# Editing a nanobody against a HEAT repeat protein

A tryptophan on a helix is the most distinctive residue of this site, which also includes leucines, a phenylalanine and several charged side chains. The target is a HEAT repeat domain-containing protein from Pseudomonadota.

Target sequence: MSGLYEKAEFALRANDSAAFWAALAGVDAHMTAPLLARLLLEDWHEEHEDIVFELGLIGENCATSAIAQAAQKNFEYLVRWGNLEEFQRKCAYALARIGSGDSKVALELMAQQFDTGVSKYAEEGLRHWAVPVKKRG

Starting nanobody: QVQLQESGGGLVQAGGSLRLSCAASGFFFGIYMMGWYRQAPGKEREFVAAIYRSGITDYADSVKGRFTISRDNAKNTVYLQMNSLKPEDTAVYYCAAARIRGSTEEIYWGQGTQVTVSS

Modelled complex:
Amino acid sequence: MSGLYEKAEFALRANDSAAFWAALAGVDAHMTAPLLARLLLEDWHEEHEDIVFELGLIGENCATSAIAQAAQKNFEYLVRWGNLEEFQRKCAYALARIGSGDSKVALELMAQQFDTGVSKYAEEGLRHWAVPVKKRG
Amino acid sequence: QVQLQESGGGLVQAGGSLRLSCAASGFFFGIYMMGWYRQAPGKEREFVAAIYRSGITDYADSVKGRFTISRDNAKNTVYLQMNSLKPEDTAVYYCAAARIRGSTEEIYWGQGTQVTVSS
């Protein structure tokens, strides 16, 4: 366990996502959620949509704060690609999939914002609260 | 630069088994969803199975209980174990690697391997 955090920390300091993912290889997904949450908040990579999707699948509450914070960020490449609103929607749905008391509070706070992009997707997340994860098809 | 190479296809009698392998090259393996699709003559390519980085799996209803997808990240390889094969499983099987981008998936395909199930 300490070797995992040491390798992941080195990869984060080096801005090296390949090394970061290599450090997580073979590790129980639930154990990786705190580290994925840290990577989610970094702005030097282009993996945010993949990370937030995985955090929703994993469903660990420890990622709640990071997902809520990430939904507020204007990651440059997502703005450039025109995908920022879709990312914000994925953040709201990931919070709904986590399904904790903390994630509901995060969605409620997001819904209270006057920024139509973020608040709109937070309201969608609340409408889908505690809905079982559907099979992709 | 992204390359996927399938192997393990062949001819098998109904009720038999085959194991497909897909070797991936490059850095992307650790962040990609991996999966298998198939295309029978005169039909559209259809989803068979997927395995996410988290280890969660998903299967088409037609293969559930008979096929098992797995991945070995140390070898950059994904597998499809196919048991209780039926003539309707006859198809070219394609390995796929995907990332989630915007409202769609970005998908890379292998060249395919033929599976033929005889009566």

All structures here are models, and it is calculation, not experiment, that says whether an edit helps binding, hurts it or leaves it alone. Each round starts from the best design so far, called the template. Numbering is sequential along each chain and follows no antibody scheme.

## Round 1: Tyr52Asn/Asp58Tyr/Glu105Tyr

The nanobody gives up an aromatic ring in CDR2, and acids in CDR2 and CDR3 become tyrosines. The starting design has no reliable placement on the target, so the old residues have no known partners. Predicted binding is reduced. The variant cannot be placed reliably either, leaving no contacts to explain the drop.

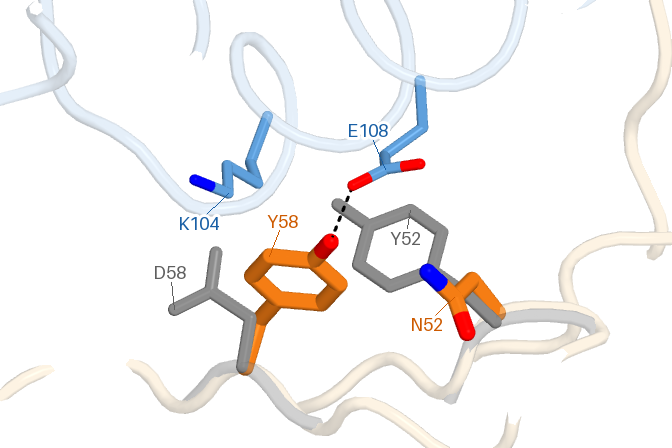
Tyr52Asn and Asp58Tyr near target Lys104 and Glu108, with the old binder laid onto the new pose (old side chains gray, new ones orange, target residues blue). These views use one predicted model apiece and draw its polar contacts as dashes; only those that persist from model to model count as bonds in the text.

## Round 2: Arg53Pro/Asp58Ser/Tyr59Ala

These edits shrink three CDR2 side chains, again with no dependable contacts to start from. The predicted effect is negative. The binding mode stays unresolved, as does the cause, and the starting design remains the template.

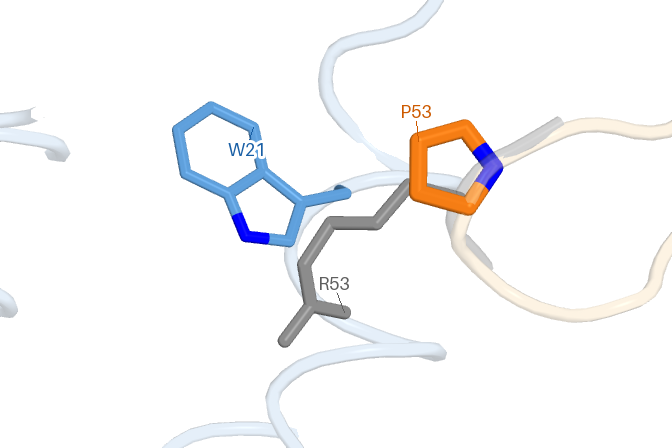
Arg53Pro near target Trp21, with the old binder laid onto the new pose.

## Round 3: Arg53Phe

Binder Arg53, a flexible CDR2 cation with no established partner, becomes phenylalanine. Predicted affinity rises sharply, and this variant becomes the template.

The nanobody now has a well-defined position. Its new ring lies against target Trp21, Thr32, Leu36 and Glu54, and the backbone at this position hydrogen-bonds to Glu54. This largely nonpolar patch probably suits a neutral ring much better than a charge that is costly to bury.

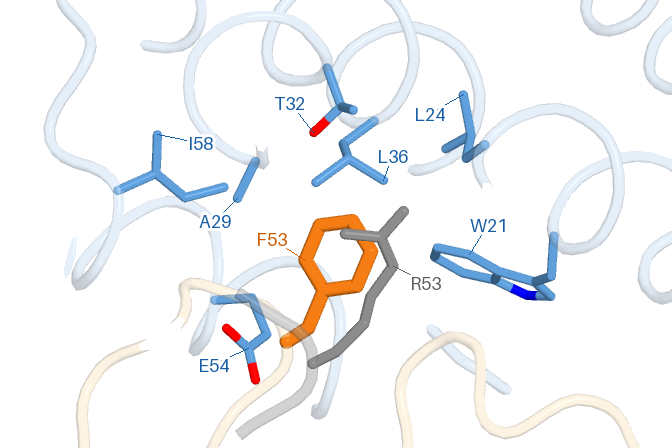
Arg53Phe among target Trp21, Leu24, Ala29, Thr32, Leu36, Glu54 and Ile58.

## Round 4: Met33Glu

An acid replaces CDR1 Met33, which has no consistent contact with the target. The edit is predicted to be very damaging and is dropped.

Glu33 forms a salt bridge with target Arg136, which binder Phe47 also reaches. However, binder Ile31 loses target Ile51 and Glu54, and binder Phe53 loses Thr32. These shifts do not clearly explain so large a penalty, but a new salt bridge evidently guarantees nothing.

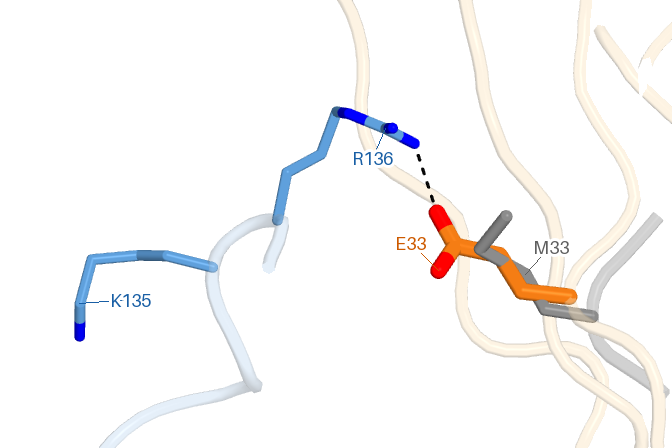
Met33Glu beside target Lys135 and Arg136.

## Round 5: Ile31Leu

CDR1 Ile31, nestled against target Trp21, Asp50, Ile51 and Glu54, is exchanged for its isomer. Predicted affinity falls steeply.

Leucine keeps only Trp21. Binder Phe28 also loses target Ala22, and binder Phe53 loses Thr32 and Leu36. Since size and hydrophobicity hardly change, shape is the likely cause: isoleucine branches closer to the backbone and seems to fit here as leucine cannot.

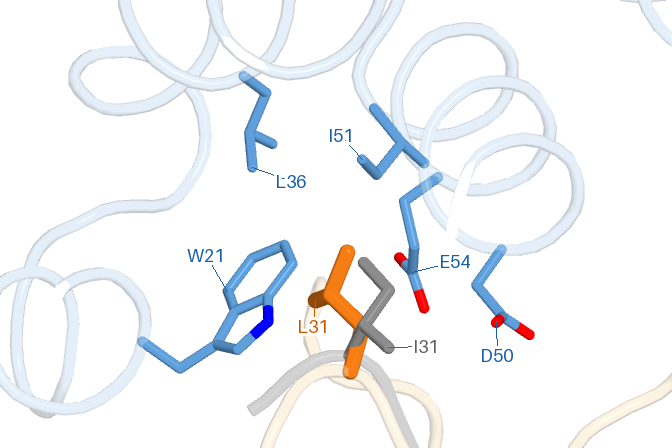
Ile31Leu with target Trp21, Leu36, Asp50, Ile51 and Glu54.

## Round 6: Tyr52Arg/Ile100Arg/Gly102Asn

In CDR2, Tyr52 rests on target Phe53 and Leu57. In CDR3, Ile100 touches target Glu49, Asp50, Phe53 and Lys90, while the Gly102 backbone hydrogen-bonds to Glu49 and Lys90. With all three replaced, predicted binding is greatly reduced.

Arg52 gains a salt bridge to target Glu54 but loses Leu57, Arg100 retains only a backbone hydrogen bond to Asp50, and Asn102 turns to Asn83. Binder Phe53 also loses its backbone bond to Glu54. The new polar contacts probably fail to repay the lost packing and backbone bonds, though no single edit can be blamed.

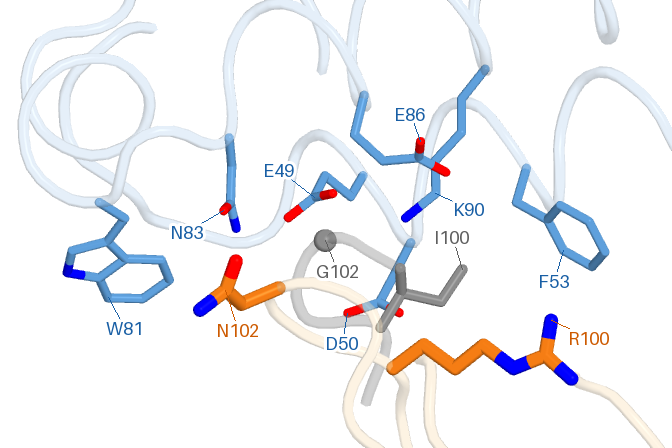
Gly102Asn and Ile100Arg with target Glu49, Asp50, Phe53, Trp81, Asn83, Glu86 and Lys90.

## Round 7: Gly30Pro

CDR1 Gly30, which only grazes target Trp21, becomes a rigid proline. Predicted binding is essentially unchanged, so the template keeps glycine.

Proline settles against Trp21, and nearby contacts are traded: binder Phe53 gains target Leu24, for instance, while binder Ile31 swaps Ile51 and Glu54 for Glu47. The gains and losses may simply cancel.

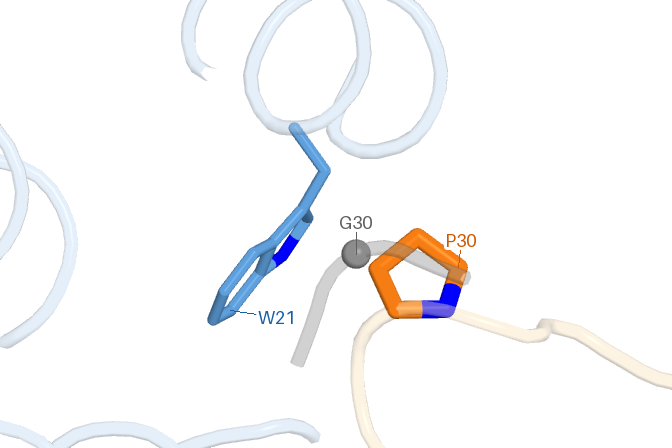
Gly30Pro next to target Trp21.

## Round 8: Phe28Leu/Phe53His/Arg101Tyr

Each CDR takes an edit. Binder Phe28 touches target Trp21 and Ala22, binder Phe53 occupies the patch by Trp21 and Leu36, and Arg101 leans on target Trp81. The predicted effect is strongly negative, and the nanobody no longer docks convincingly. Given round 3, the smaller, more polar histidine is a natural suspect, but the other edits may contribute.

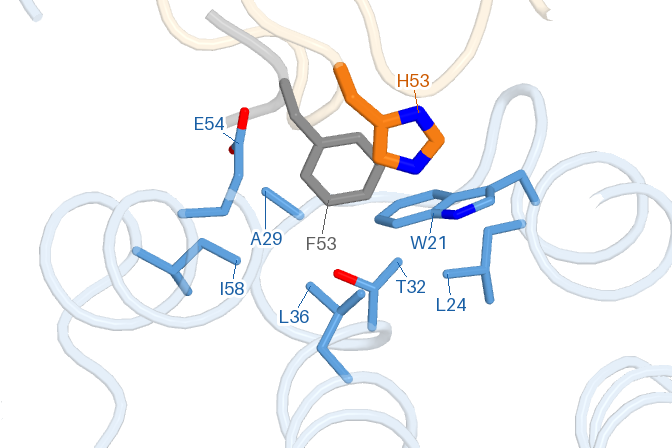
Phe53His among target Trp21, Leu24, Ala29, Thr32, Leu36, Glu54 and Ile58.

## Round 9: Phe28Val/Tyr52His/Gly102Gln

This round alters binder Phe28 on target Trp21 and Ala22, Tyr52 on target Phe53 and Leu57, and Gly102, whose backbone holds target Glu49 and Lys90. Predicted affinity falls.

The nanobody shifts, with Val28 touching target Ala18 and Trp21 and His52 keeping the tyrosine's partners. Gln102 meets target Glu86 but lacks the glycine's backbone bonds. As in round 6, a side chain here may disturb the loop, although that effect is not isolated.

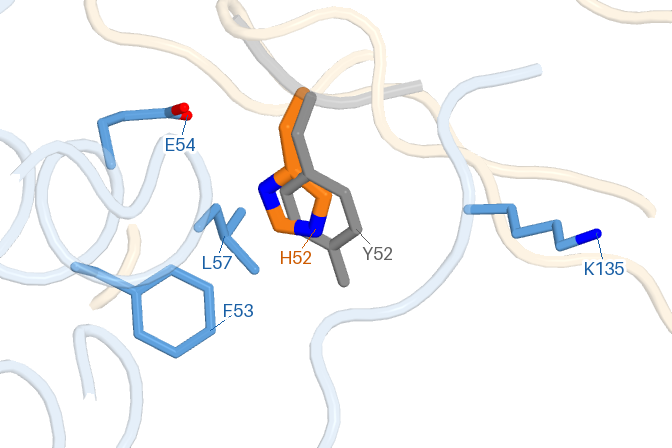
Tyr52His with target Phe53, Glu54, Leu57 and Lys135.

## Round 10: Phe28Thr/Gly30Pro/Phe53Trp

All three binder positions border target Trp21, the phenylalanines closely and the glycine marginally. The combination is predicted to be damaging.

Thr28 merely brushes target Glu47, Pro30 meets Trp21, and Trp53 lies on Trp21 and Leu24 while keeping the backbone bond to Glu54. Binder Arg99 loses its packing against target Glu47 and Asp50, so remodelling several neighbours of the tryptophan together may unsettle CDR3 as well.

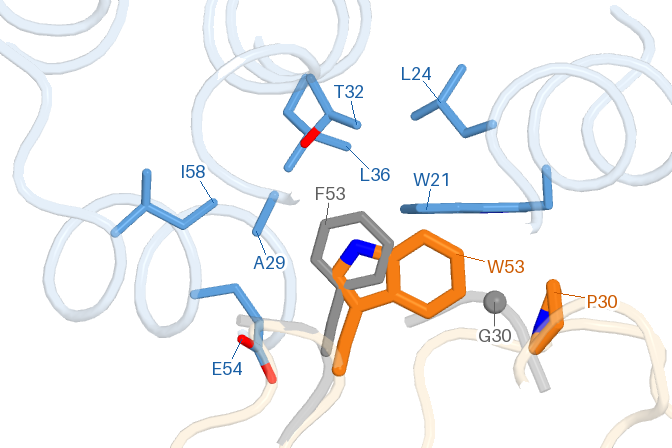
Phe53Trp and Gly30Pro with target Trp21, Leu24, Ala29, Thr32, Leu36, Glu54 and Ile58.

## Round 11: Arg101Gly

This edit removes the CDR3 side chain that lies against target Trp81. Predicted binding is reduced, and arginine stays.

Gly101 makes a backbone hydrogen bond to target Asp50, but the Trp81 contact is gone, and binder Ile31 and Phe53 both lose some packing. A looser loop with less buried surface is a plausible reason.

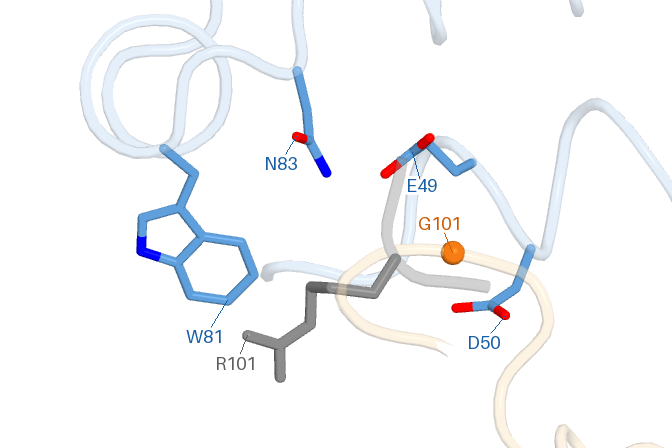
Arg101Gly near target Glu49, Asp50, Trp81 and Asn83.

## Round 12: Ile31Glu

A carboxylate replaces the CDR1 isoleucine that sits among target Trp21, Asp50, Ile51 and Glu54. Predicted affinity falls a long way, and no trustworthy placement remains. Glutamate probably pays twice, giving up a close nonpolar fit and bringing negative charge next to the target's acids.

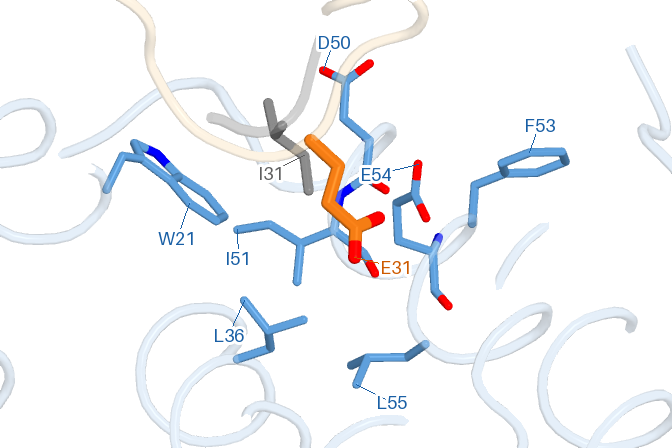
Ile31Glu, with the variant laid onto the earlier design's pose, among target Trp21, Leu36, Asp50, Ile51, Phe53, Glu54 and Leu55.

## Round 13: Phe28Thr/Met33Glu/Ile100Glu

In the template, Phe28 touches target Trp21 and Ala22, Met33 has no regular partner, and Ile100 lies against target Glu49, Asp50, Phe53 and Lys90. Predicted binding is improved, and all three edits join Arg53Phe in the template.

Thr28 stays on target Trp21, Glu33 forms salt bridges with Lys134 and Arg136, and Glu100 pairs with Lys90. Binder Phe47 and Tyr52 gain target Arg136 and Val133, respectively. Matching acids to separate basic patches may outweigh the packing lost. Met33Glu alone is very damaging in round 4, and Phe28Thr belongs to a losing set in round 10, so context appears to matter and no one edit earns the credit.

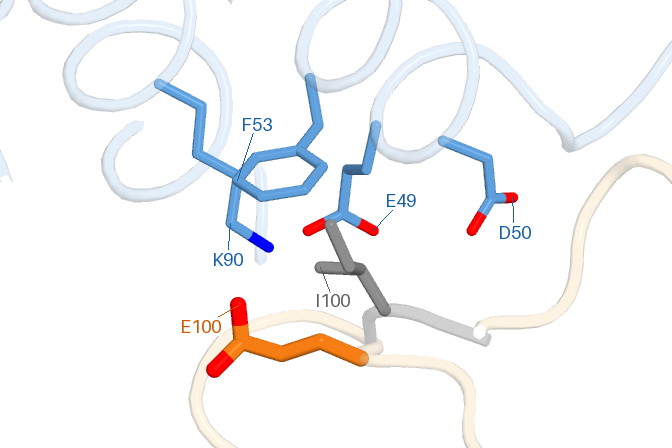
Ile100Glu with target Glu49, Asp50, Phe53 and Lys90.

## Round 14: Asp58Trp

CDR2 Asp58, now salt-bridged to target Arg136, becomes a bulky neutral residue. The predicted effect is negative.

Trp58 reaches target Lys135, but the salt bridge disappears. Binder Glu33 also loses Lys134, and binder Tyr52 loses Val133 and its hydrogen bond to Arg136. The small acid likely helps organize the contacts with this basic tail.

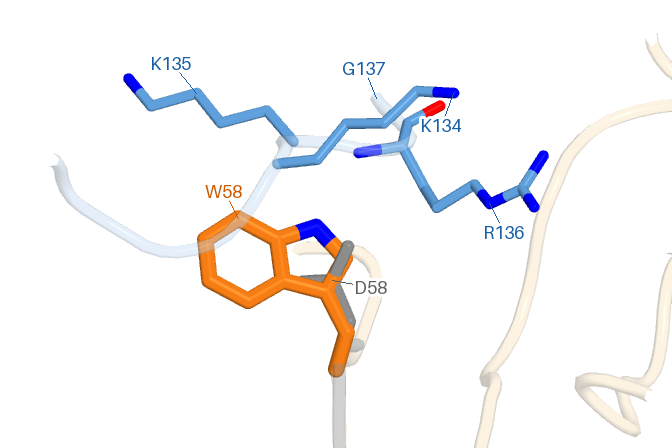
Asp58Trp beside target Lys134, Lys135, Arg136 and Gly137.

## Round 15: Tyr52Thr

Binder Tyr52 spans target Phe53, Leu57 and Val133 and hydrogen-bonds to Arg136. Shortening it to threonine is predicted to be severely damaging.

Thr52 hydrogen-bonds to target Glu54 instead. Binder Phe53 loses Leu24 and its own bond to Glu54, and binder Thr28 leaves Trp21. A hydroxyl apparently cannot stand in for the ring's reach and flat surface.

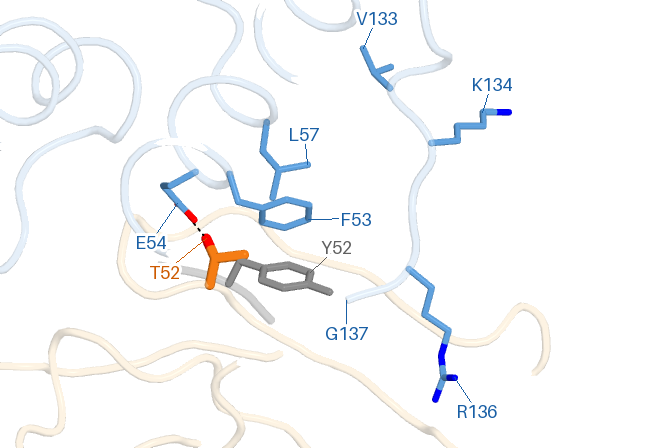
Tyr52Thr with target Phe53, Glu54, Leu57, Val133, Lys134, Arg136 and Gly137.

## Round 16: Ser54Arg/Ala98Trp/Gly102His

Three small binder residues grow. CDR2 Ser54 hydrogen-bonds to target Glu54, CDR3 Ala98 has no lasting target contact, and Gly102 bonds to target Glu49 and Lys90. Predicted binding is heavily reduced, and the docking becomes uncertain. Crowding is plausible, but there are no contacts to show where.

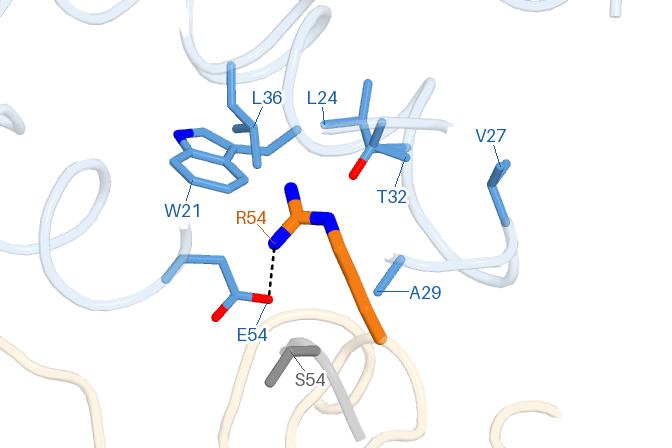
Ser54Arg near target Trp21, Leu24, Val27, Ala29, Thr32, Leu36 and Glu54.

## Round 17: Phe53Trp

A larger ring replaces binder Phe53, which touches target Trp21, Leu24 and Glu54 and bonds to Glu54 through its backbone. The edit is predicted to be tolerated, with no clear gain, so phenylalanine stays. Tryptophan makes the same contacts, suggesting that the patch has room for it but little more to offer.

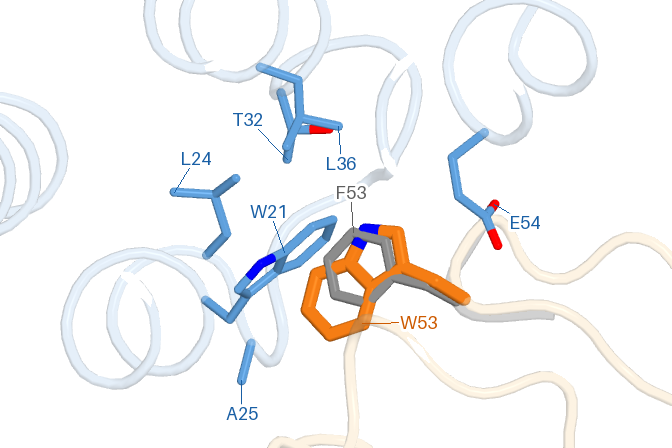
Phe53Trp with target Trp21, Leu24, Ala25, Thr32, Leu36 and Glu54.

## What this target wants from a binder

The best design is the round 13 template, Phe28Thr/Met33Glu/Arg53Phe/Ile100Glu. Its predicted binding is greatly improved over the start, and its modelled interface is well defined.

Final sequence: QVQLQESGGGLVQAGGSLRLSCAASGFTFGIYEMGWYRQAPGKEREFVAAIYFSGITDYADSVKGRFTISRDNAKNTVYLQMNSLKPEDTAVYYCAAARERGSTEEIYWGQGTQVTVSS

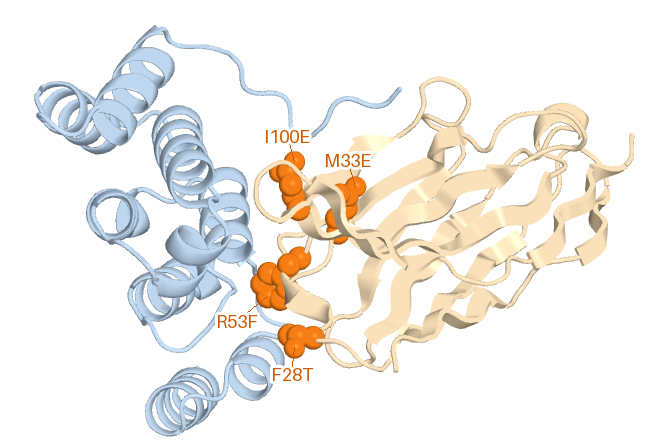
The final complex, with the target pale blue, the binder pale orange and side chains that differ from the start as orange spheres.

The predictions favor a nonpolar core around target Trp21. Binder position 53 does best with a hydrophobic aromatic, either phenylalanine or tryptophan, and position 31 with isoleucine. Tyrosine at binder position 52 links target Phe53 and Leu57 to the target's tail.

Around that core they favor complementary charges. Binder Glu33, Asp58 and Glu105 face target Lys134 and Arg136, binder Glu100 meets Lys90, and binder Arg99 meets Asp50. The acids at 33 and 100 are supported only as a set with Thr28. The binder's small Ser54 and Gly102 add hydrogen bonds, and every combination that enlarges either fares worse.

The predictions argue against leucine or an acid at binder position 31, losing the ring at 52, replacing Asp58 with a bulky neutral residue, and cutting Arg101 to glycine. New salt bridges look worthwhile only when the rest of the interface accommodates them.